The target is a STAS/SEC14 domain-containing protein from Sphingomonas.

Target sequence, whose residues carry no prefix: MYSITTEPARKLVRLKLMGMLSREQVAALYHEEHLAIRAMHCRPGDHLCIVDLTECPLQLQDVANAFQLGIKSDAKAKRLAMFTGQALGRMQARRIARERDEVMIFERREEAEAWLFADEARSAA

Starting antibody Fv, with heavy (H:) and light (L:) chains each numbered sequentially: VH: EVQLVESGGGVVQPGRSLRLSCAASGFTISDSDMHWVRQAPGRGLEWVAVIWVGFDVQHYVDSVKGRFTISRDNSKNTLYLQMNSLRAEDTAVYFCASINLLDPENFGYWGQGTLVTVSS VL: DIQMTQSPSSLSASVGDRVTITCRASQSGISIVNWYQQKPGKAPNLLIFAFSDLQSGVPSRFSGSGSGTEFTLTISSLQPEDFAAYYCLQLTANPNTFGQGTRLEIK

Here is the predicted structure of the unmutated complex.
């Protein structure tokens, strides 16, 4: 199961993954993400993305392969942060995202958000 | 220069099959969602099918499900529509189109269409 | 399936008039609506992407807006070359669906 929400003012996509996914759910997730990015009127490299993996167990290899395929065809974010307290979950996420240098994986939400919104802090200073 | 060129249309009897091709140049078809859209003579546009970027997930209008198959061959940069069990109501000009949700400036490409006439 | 209902089905207008074409969705939650122009014997051309984004090369007299279930295409000062059919397309739900079209005739 997954949920997608947006904050258009920040050009932000919030994604949460919950439980075991299927390949079909991964394909639908990426298509919904493309629709969300388009609805925010983003160009490639404009949007931010945060992925909550705290309720996401290790996925089976066919689903991990589906995520890797989706990342190859996905719009490049300005920054994409993932977080989970599960070390094995972070390892799987790093393998999936190994070719994307705009992706960072964190243990905690606070670390992910601090990195993701760093430009807002600089602008305020 | 971007071009989409459809071919394979013609006159066929009901129940027969036809395969349409859409050859792309100037862009890579695996980078976008690829669609077939048809227009019966004197009628409006009807969306027919899509194949999604990345996952090759296919969706169809109900009237063609089980009869039509959209596919692509990335090595030939070519989109296909296999049309089986053709019916008179399938008579139309068939257009291929790219719709790239990820690039708002370079995605509205259309072919000029190929005519399919299904008659006895 | 989501129905997209265009209105009017046809209209006649004079050069310089402001024209509005409306497309209504049968369901809410539509996130992407495009507008297309089609001249007789030609393939469609994209005018508006994602409700309101003007396609490169399209004159600024074309604009789009909308939310919820109602979406509009506006031509602010009609020109002779705007004689055409116009279609909306929703890209949110599968199957994707066109409106039935609006024929615009220039008096």
């Amino acid at each position: 199961m997954y949920s997608i929400t947006t904050e258009p003012a920040r050009k932000l996509v919030r994604l949460k993954l919950m439980g075991m996914l299927s390949r079909e759910q991964v394909a639908a997730l990426y298509h919904e993400e493309h629709l969300a990015i388009r609805a925010m009127h983003c160009r490639p490299g404009d949007h931010l993305c945060i992925v909550d993996l705290t309720e996401c167990p290790l996925q089976l290899q066919d689903v991990a392969n589906a995520f890797q395929l989706g990342i190859k065809s996905d719009a490049k974010a300005k920054r994409l942060a993932m977080f989970t307290g599960q070390a094995l979950g972070r390892m799987q996420a790093r393998r999936i995202a190994r070719e994307r240098d705009e992706v960072m994986i964190f243990e905690r939400r606070e670390e992910a958000e601090a990195w993701l919104f760093a430009d807002e802090a600089r602008s305020a200073a | 220069e971007v071009q989409l060129v459809e071919s394979g249309g013609g006159v066929v009897q009901p129940g027969r099959s036809l395969r349409l091709s859409c050859a792309a140049s100037g862009f890579t078809i695996s980078d976008s969602d690829m669609h077939w859209v048809r227009q019966a003579p004197g009628r409006g546009l009807e969306w027919v099918a899509v194949i999604w970027v990345g996952f090759d997930v296919q969706h169809y209008v109900d009237s063609v499900k089980g009869r039509f198959t959209i596919s692509r061959d990335n090595s030939k940069n070519t989109l296909y529509l296999q049309m089986n069990s053709l019916r008179a109501e399938d008579t139309a000009v068939y257009f291929c189109a790219s719709i790239n949700l990820l690039d708002p400036e370079n995605f509205g490409y259309w072919g000029q269409g190929t005519l399919v006439t299904v008659s006895s | 399936d989501i129905q997209m209902t265009q209105s009017p089905s046809s209209l006649s207008a004079s050069v310089g008039d402001r024209v509005t074409i409306t497309c209504r969705a049968s369901q809410s939650g539509i996130s992407i609506v495009n507008w297309y122009q089609q001249k007789p014997g030609k393939a469609p051309n994209l005018l508006i992407f994602a409700f309101s984004d003007l396609q490169s090369g399209v004159p600024s007299r074309f604009s789009g807006s909308g939310s919820g279930t109602e979406f509009t295409l506006t031509i602010s000062s009609l020109q002779p070359e705007d004689f055409a059919a116009y279609y909306c397309l929703q890209l949110t739900a599968n199957p994707n669906t066109f409106g039935q079209g609006t024929r615009l005739e220039i008096k």

Nothing here is measured in a laboratory: every structure and outcome is a computed prediction.

## Variant 1

H:F55Y + H:L102Y alters two hydrophobic contacts. In CDR-H2, H:Phe55 lies against the target's Val26, Ala27, Tyr30, Ala66, Leu69 and Gly70. In CDR-H3, H:Leu102 meets His34, Asp74 and Ala75.

What the pair does to predicted binding is weaken it greatly. H:Tyr55 hydrogen-bonds to the backbone of Ala66 and Gly70 but leaves Val26. H:Tyr102 trades His34 and Asp74 for Pro44 and the Lys76 backbone. The new hydrogen bonds apparently do not repay the disturbed packing, and the starting design stays.

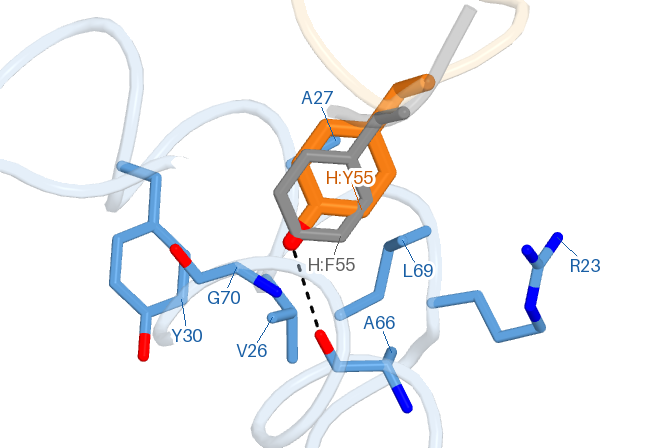
H:F55Y, with the old side chain gray, the new one orange, and target residues including Val26, Ala66 and Gly70 blue. Here and below, any dashes link polar atoms that lie close in one sampled model; the description keeps to bonds found in a majority of the models.

## Variant 2

In H:W52L + L:A93V, H:Trp52 of CDR-H2 rests on His31, while L:Ala93 of CDR-L3 has no lasting contact.

Against the target, this variant is a predicted improvement, and both changes are carried forward. H:Leu52 keeps His31, L:Val93 has no consistent partner, and L:Ile32 gains Leu35. A smaller side chain at H:52 may let the surfaces settle together, though either change could be responsible.

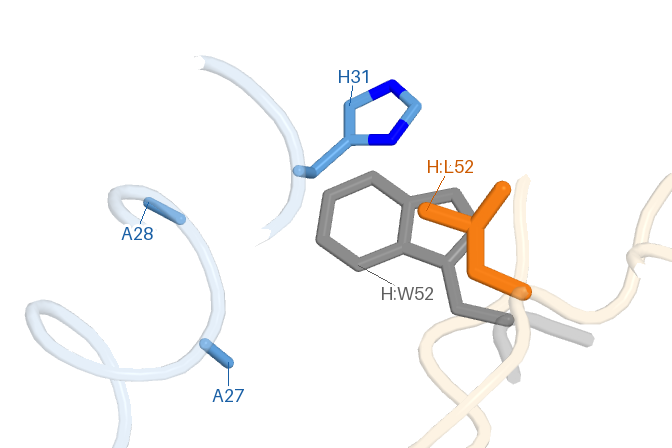
H:W52L beside target residues Ala27, Ala28 and His31.

## Variant 3

H:F55P + H:V57L falls within CDR-H2. H:Phe55 now reaches Arg23 as well as its original patch, and H:Val57 grazes Ala27.

The computed verdict is much worse than the best design so far. H:Leu57 covers Ala27 and Ala28, but H:Pro55 retains only Ala27, Ala66 and Leu69. Proline probably cannot span this helical surface as an aromatic ring does.

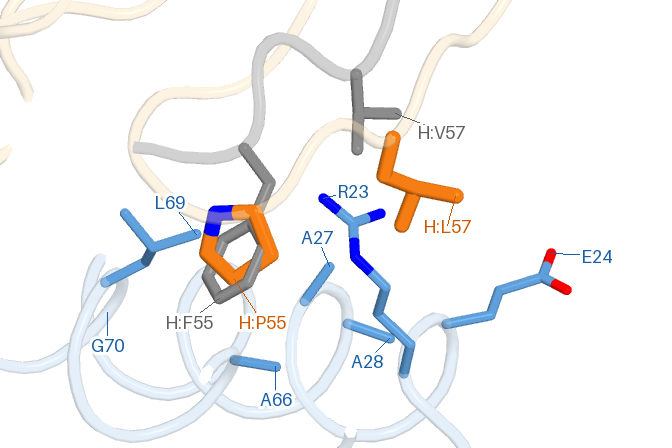
H:F55P + H:V57L near the target's Ala27, Ala28, Ala66 and Leu69.

## Variant 4

H:L102Y + L:D53T replaces the leucine on His34, Asp74 and Ala75, along with L:Asp53 of CDR-L2. The aspartate forms a salt bridge with Arg38 and both touches and hydrogen-bonds to His41.

Compared with the best design so far, this variant is predicted to bind far more weakly. H:Tyr102 keeps His34 and Ala75, while L:Thr53 keeps only the hydrogen bond. Losing the charge opposite Arg38 is a plausible cost, as is the bulkier tyrosine.

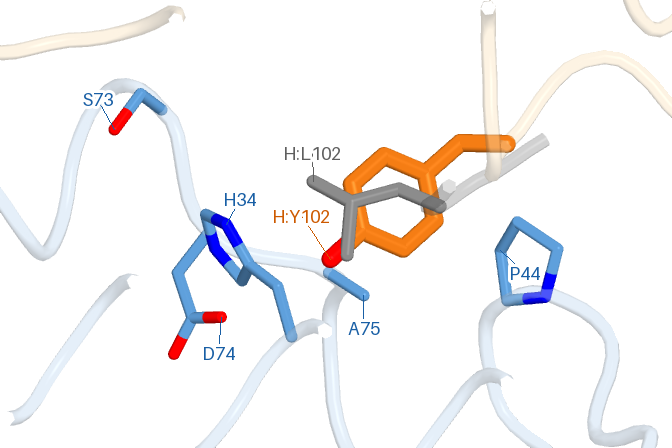
H:L102Y with target residues His34, Pro44, Asp74 and Ala75.

## Variant 5

In H:G54I + L:F51E, H:Gly54 of CDR-H2 brushes Leu69 and Ser73, and L:Phe51 of CDR-L2 leans on His41.

For this pair, expected binding is far lower. Neither new residue can be placed reliably, so contacts offer no explanation. Exchanging an aromatic contact for a charge that is costly to bury is one possibility.

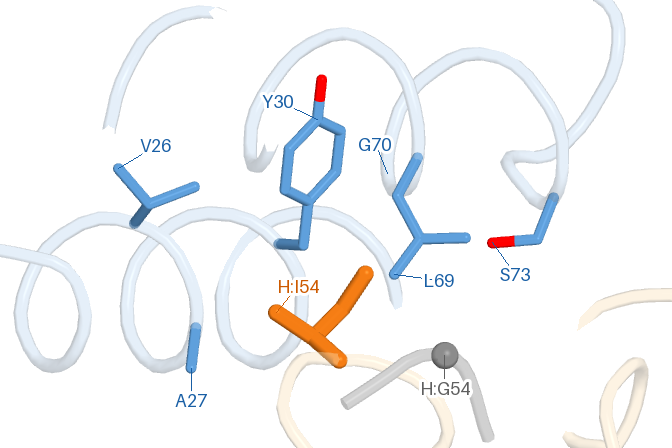
H:G54I among the target's Ala27, Tyr30, Leu69 and Ser73.

## Variant 6

H:L101R + L:D53E alters two partners of Arg38. H:Leu101 of CDR-H3 contacts His34, Leu35 and Arg38, hydrogen-bonding to the last through its backbone, and L:Asp53 supplies the salt bridge.

The effect is to weaken modelled binding sharply. The new contacts are too uncertain to read, but an arginine here would plausibly repel Arg38 and suit nonpolar Leu35 poorly.

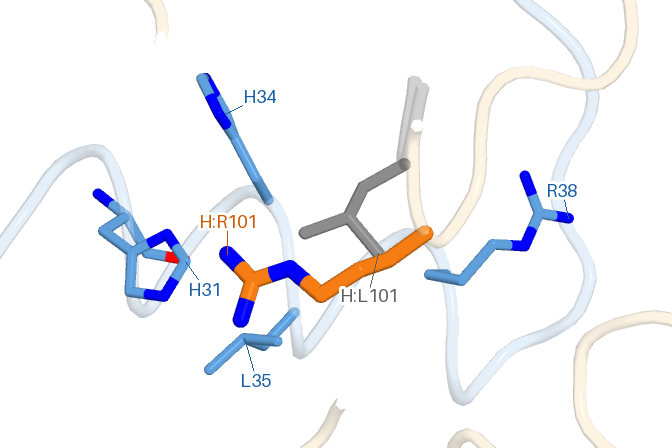
H:L101R laid onto the earlier design's pose, with target residues His34, Leu35 and Arg38.

## Variant 7

H:L102Y + L:D53Q returns to the leucine beside His34 and the aspartate linking Arg38 and His41.

The prediction is a regression from the best design so far. H:Tyr102 meets His34 and Ala75, the Arg38 salt bridge disappears, and H:Leu101 loses its packing with His34 and Arg38. L:Gln53 both touches and hydrogen-bonds to His41, which may explain why it fares better than threonine in the otherwise identical variant 4.

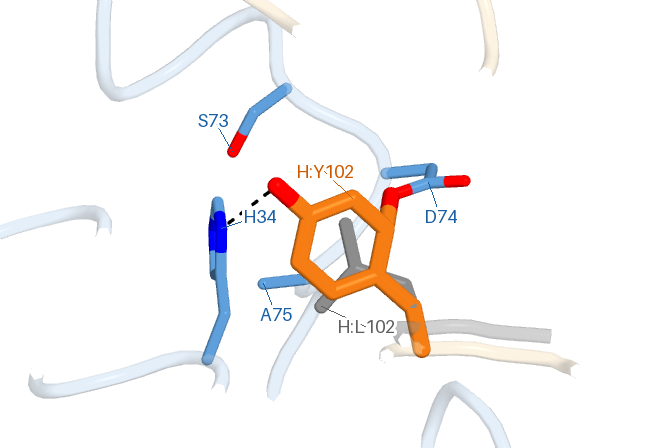
H:L102Y beside the target's His34, Ser73, Asp74 and Ala75.

## Variant 8

H:F55V + H:L101F + L:S52F shrinks the ring lying on Ala27 and Leu69, enlarges the leucine on His34 and Leu35, and replaces a CDR-L2 serine that skims His41.

The computed call is much worse. With no dependable arrangement of the complex, the cause stays open. Valine may underfill one site while phenylalanine crowds another.

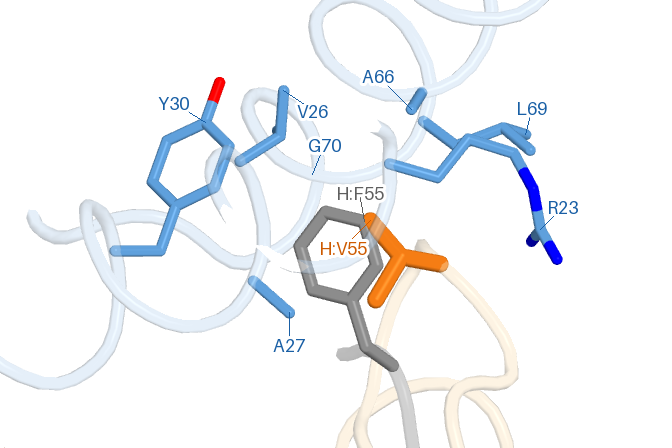
H:F55V with target residues Val26, Ala27, Tyr30 and Leu69.

## Variant 9

H:F55Y + H:P104D adds a hydroxyl to H:Phe55 in its largely nonpolar patch and replaces H:Pro104 of CDR-H3, which rests against Arg38.

Set against the best design so far, this variant is expected to bind much less tightly. Its contacts cannot be assigned with confidence. The hydroxyl may be awkward to bury, and removing proline may loosen the loop.

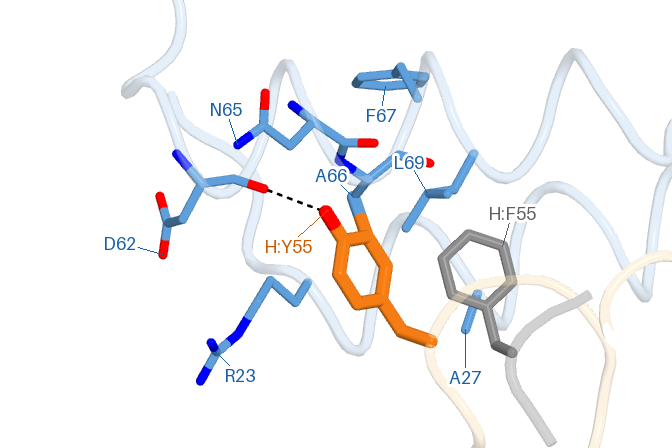
H:F55Y near the target's Arg23, Ala27, Ala66 and Leu69.

## Variant 10

H:G54I + L:P95Q replaces the glycine at the edge of Leu69 and Ser73 and a CDR-L3 proline with no stable target contact.

For this pair, predicted binding is higher, and both changes are kept. H:Ile54 settles on Ala27 and Tyr30. L:Ser31 and L:Leu91 gain Leu35, and L:Phe51 gains Ala39. Meanwhile H:Phe55 releases Tyr30, H:Leu102 releases Asp74, and H:Asp103 releases Pro44.

The binder seems to shift toward more light-chain contact, through either change. Since isoleucine is accommodated here, L:F51E becomes the likelier culprit in variant 5.

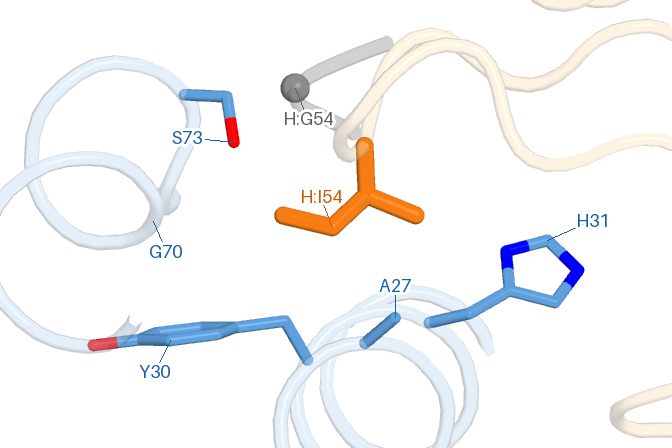
H:G54I beside target residues Ala27, Tyr30 and His31.

## Variant 11

In H:L102I + H:E105F + L:V93S, H:Leu102 touches His34 and Ala75, and H:Glu105 of CDR-H3 forms a salt bridge with Arg43. L:Val93 by now sits against Ala28, His31 and Glu32.

Together the changes weaken predicted binding. H:Ile102 keeps both partners, but H:Phe105 finds none that lasts and L:Ser93 retains only Glu32. The lost charge pair and reduced packing are the likely costs.

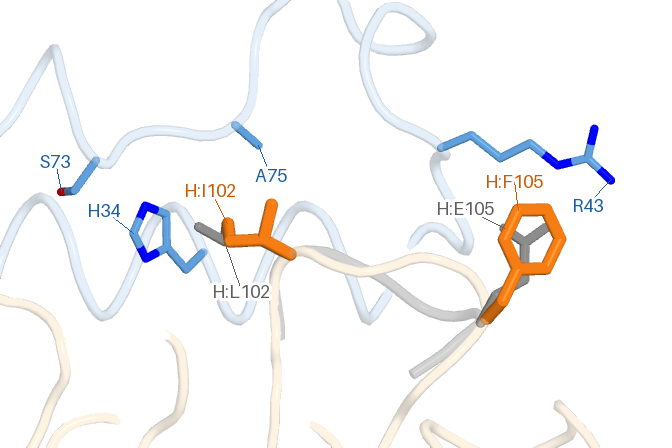
H:L102I + H:E105F with the target's His34, Arg43 and Ala75.

## Variant 12

H:G108D + L:T92G involves H:Gly108 of CDR-H3, which has no regular target contact, and L:Thr92 of CDR-L3, which just reaches His31 and Leu35.

The prediction shows essentially no change from the best design so far, which is retained. H:Asp108 remains unengaged. The L:Gly92 backbone hydrogen-bonds to His31, but L:Ala50 loses Arg38, L:Leu91 loses Leu35 and L:Val93 loses His31. Gain and losses may cancel.

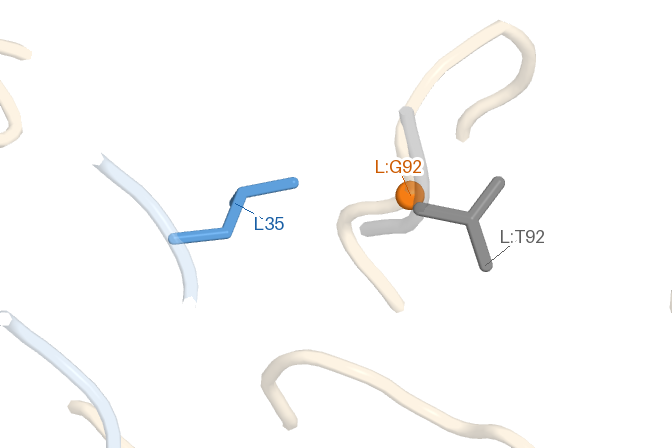
L:T92G beside target residue Leu35.

## Variant 13

In H:D33S + L:F49D + L:D53Y, H:Asp33 of CDR-H1 lightly touches His31, framework residue L:Phe49 lies against Arg38, and L:Asp53 engages Arg38 and His41.

The modelled verdict is worse. L:Asp49 takes over the salt bridge, L:Tyr53 touches His41 without a hydrogen bond, H:Ser33 has no firm contact, and H:Phe55 loses Gly70. A relocated charge may be a poor substitute for having both a ring and a carboxylate around Arg38.

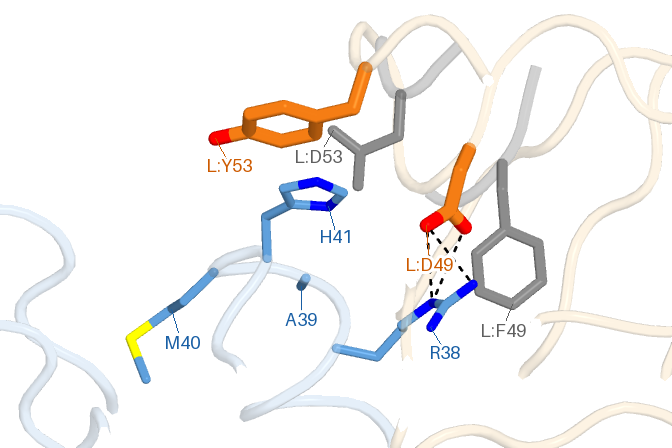
L:F49D + L:D53Y with target residues Arg38, Ala39 and His41.

## Variant 14

H:L101Y + L:V93M enlarges H:Leu101, which meets His34, Leu35 and Arg38, and L:Val93, which meets Ala28, His31 and Glu32.

Relative to the best design so far, this variant is predicted to bind far more weakly. L:Met93 keeps the same partners. H:Tyr101 keeps Leu35 and hydrogen-bonds to Arg38 through its backbone, but its packing moves from His34 and Arg38 to His31. H:Leu102 gains Ile37, and L:Leu91 loses Leu35. The rearrangement suggests, without proving, that the ring fits poorly.

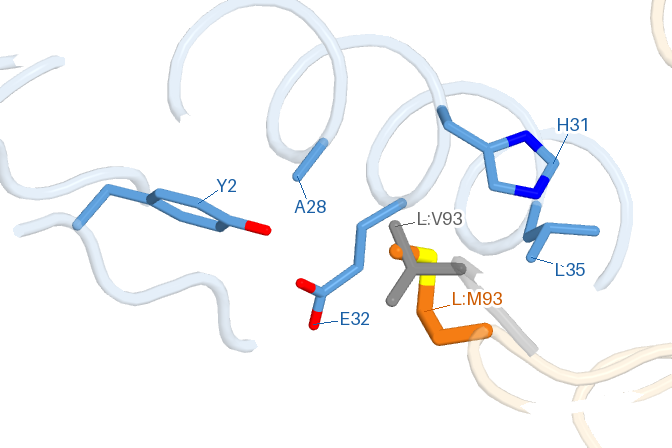
L:V93M among the target's Ala28, His31, Glu32 and Leu35.

## Variant 15

H:I54G + H:E105D + L:T92R removes the isoleucine from Ala27 and Tyr30, shortens the acid paired with Arg43, and replaces the threonine bordering His31 and Leu35.

For this set, computed binding is higher, and all three changes are adopted. H:Asp105 preserves the salt bridge, while H:Gly54 and L:Arg92 make only glancing contacts. H:Phe55 regains Tyr30 but gives up Val26. In CDR-L1, L:Ile30 gains Ile4 and Glu32 as L:Ser31 and L:Ile32 leave Leu35. The benefit may come from this repositioning, and it cannot be assigned to one change.

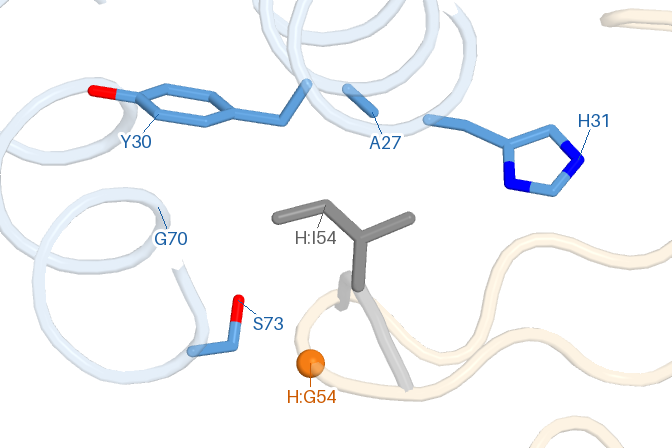
H:I54G near target residues Ala27, Tyr30 and Ser73.

## Variant 16

In H:P104T + L:F51R + L:L91K, H:Pro104 now rests on Arg43 and Pro44, L:Phe51 meets Ala39, and L:Leu91 of CDR-L3 grazes Leu35.

What these changes do to expected binding is weaken it severely. H:Thr104 keeps only Arg43, L:Arg51 hydrogen-bonds to His41, and L:Lys91 stays marginal. Although L:Ile32 regains Leu35, H:Leu101 loses His34 and the H:Asp105 salt bridge breaks. A looser CDR-H3 and added positive charge facing an arginine-bearing surface could both contribute.

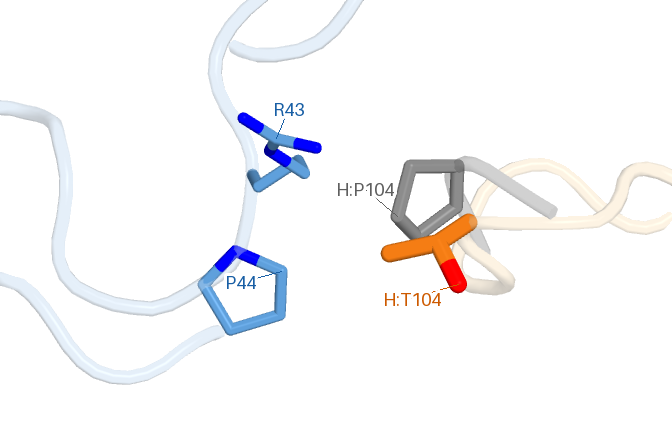
H:P104T beside the target's Arg43 and Pro44.

## What the target wants

The best design overall is variant 15, predicted to bind far better than the start. It carries H:W52L + H:E105D + L:T92R + L:A93V + L:P95Q, with glycine restored at H:54.

Final sequence: VH: EVQLVESGGGVVQPGRSLRLSCAASGFTISDSDMHWVRQAPGRGLEWVAVILVGFDVQHYVDSVKGRFTISRDNSKNTLYLQMNSLRAEDTAVYFCASINLLDPDNFGYWGQGTLVTVSS VL: DIQMTQSPSSLSASVGDRVTITCRASQSGISIVNWYQQKPGKAPNLLIFAFSDLQSGVPSRFSGSGSGTEFTLTISSLQPEDFAAYYCLQLRVNQNTFGQGTRLEIK

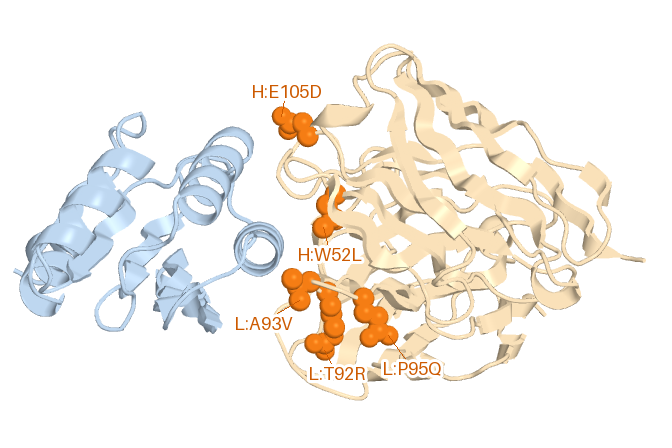
The whole final complex, with the target pale blue, the binder pale orange and side chains that differ from the start as orange spheres.

The predictions favor phenylalanine at H:55, against Ala27, Tyr30, Ala66, Leu69 and Gly70. Along the helix from His31 to Ala39 they favor aliphatic side chains: leucines at H:52, H:101 and H:102, isoleucines at L:30 and L:32, and valine at L:93. Two target arginines are best met by acids, with L:Asp53 pairing with Arg38 and H:Asp105 with Arg43. Around these salt bridges, L:Phe49, L:Ala50, L:Phe51 and H:Pro104 supply nonpolar packing.

The predictions disfavor replacing H:Phe55, even with tyrosine, placing aromatic rings at H:101 or H:102, removing either acid, and introducing charge at H:101, H:104, L:49 or L:51. Because every variant combines changes, these preferences are inferences. The predicted gains come from keeping the central side-chain chemistry and adjusting the residues around it.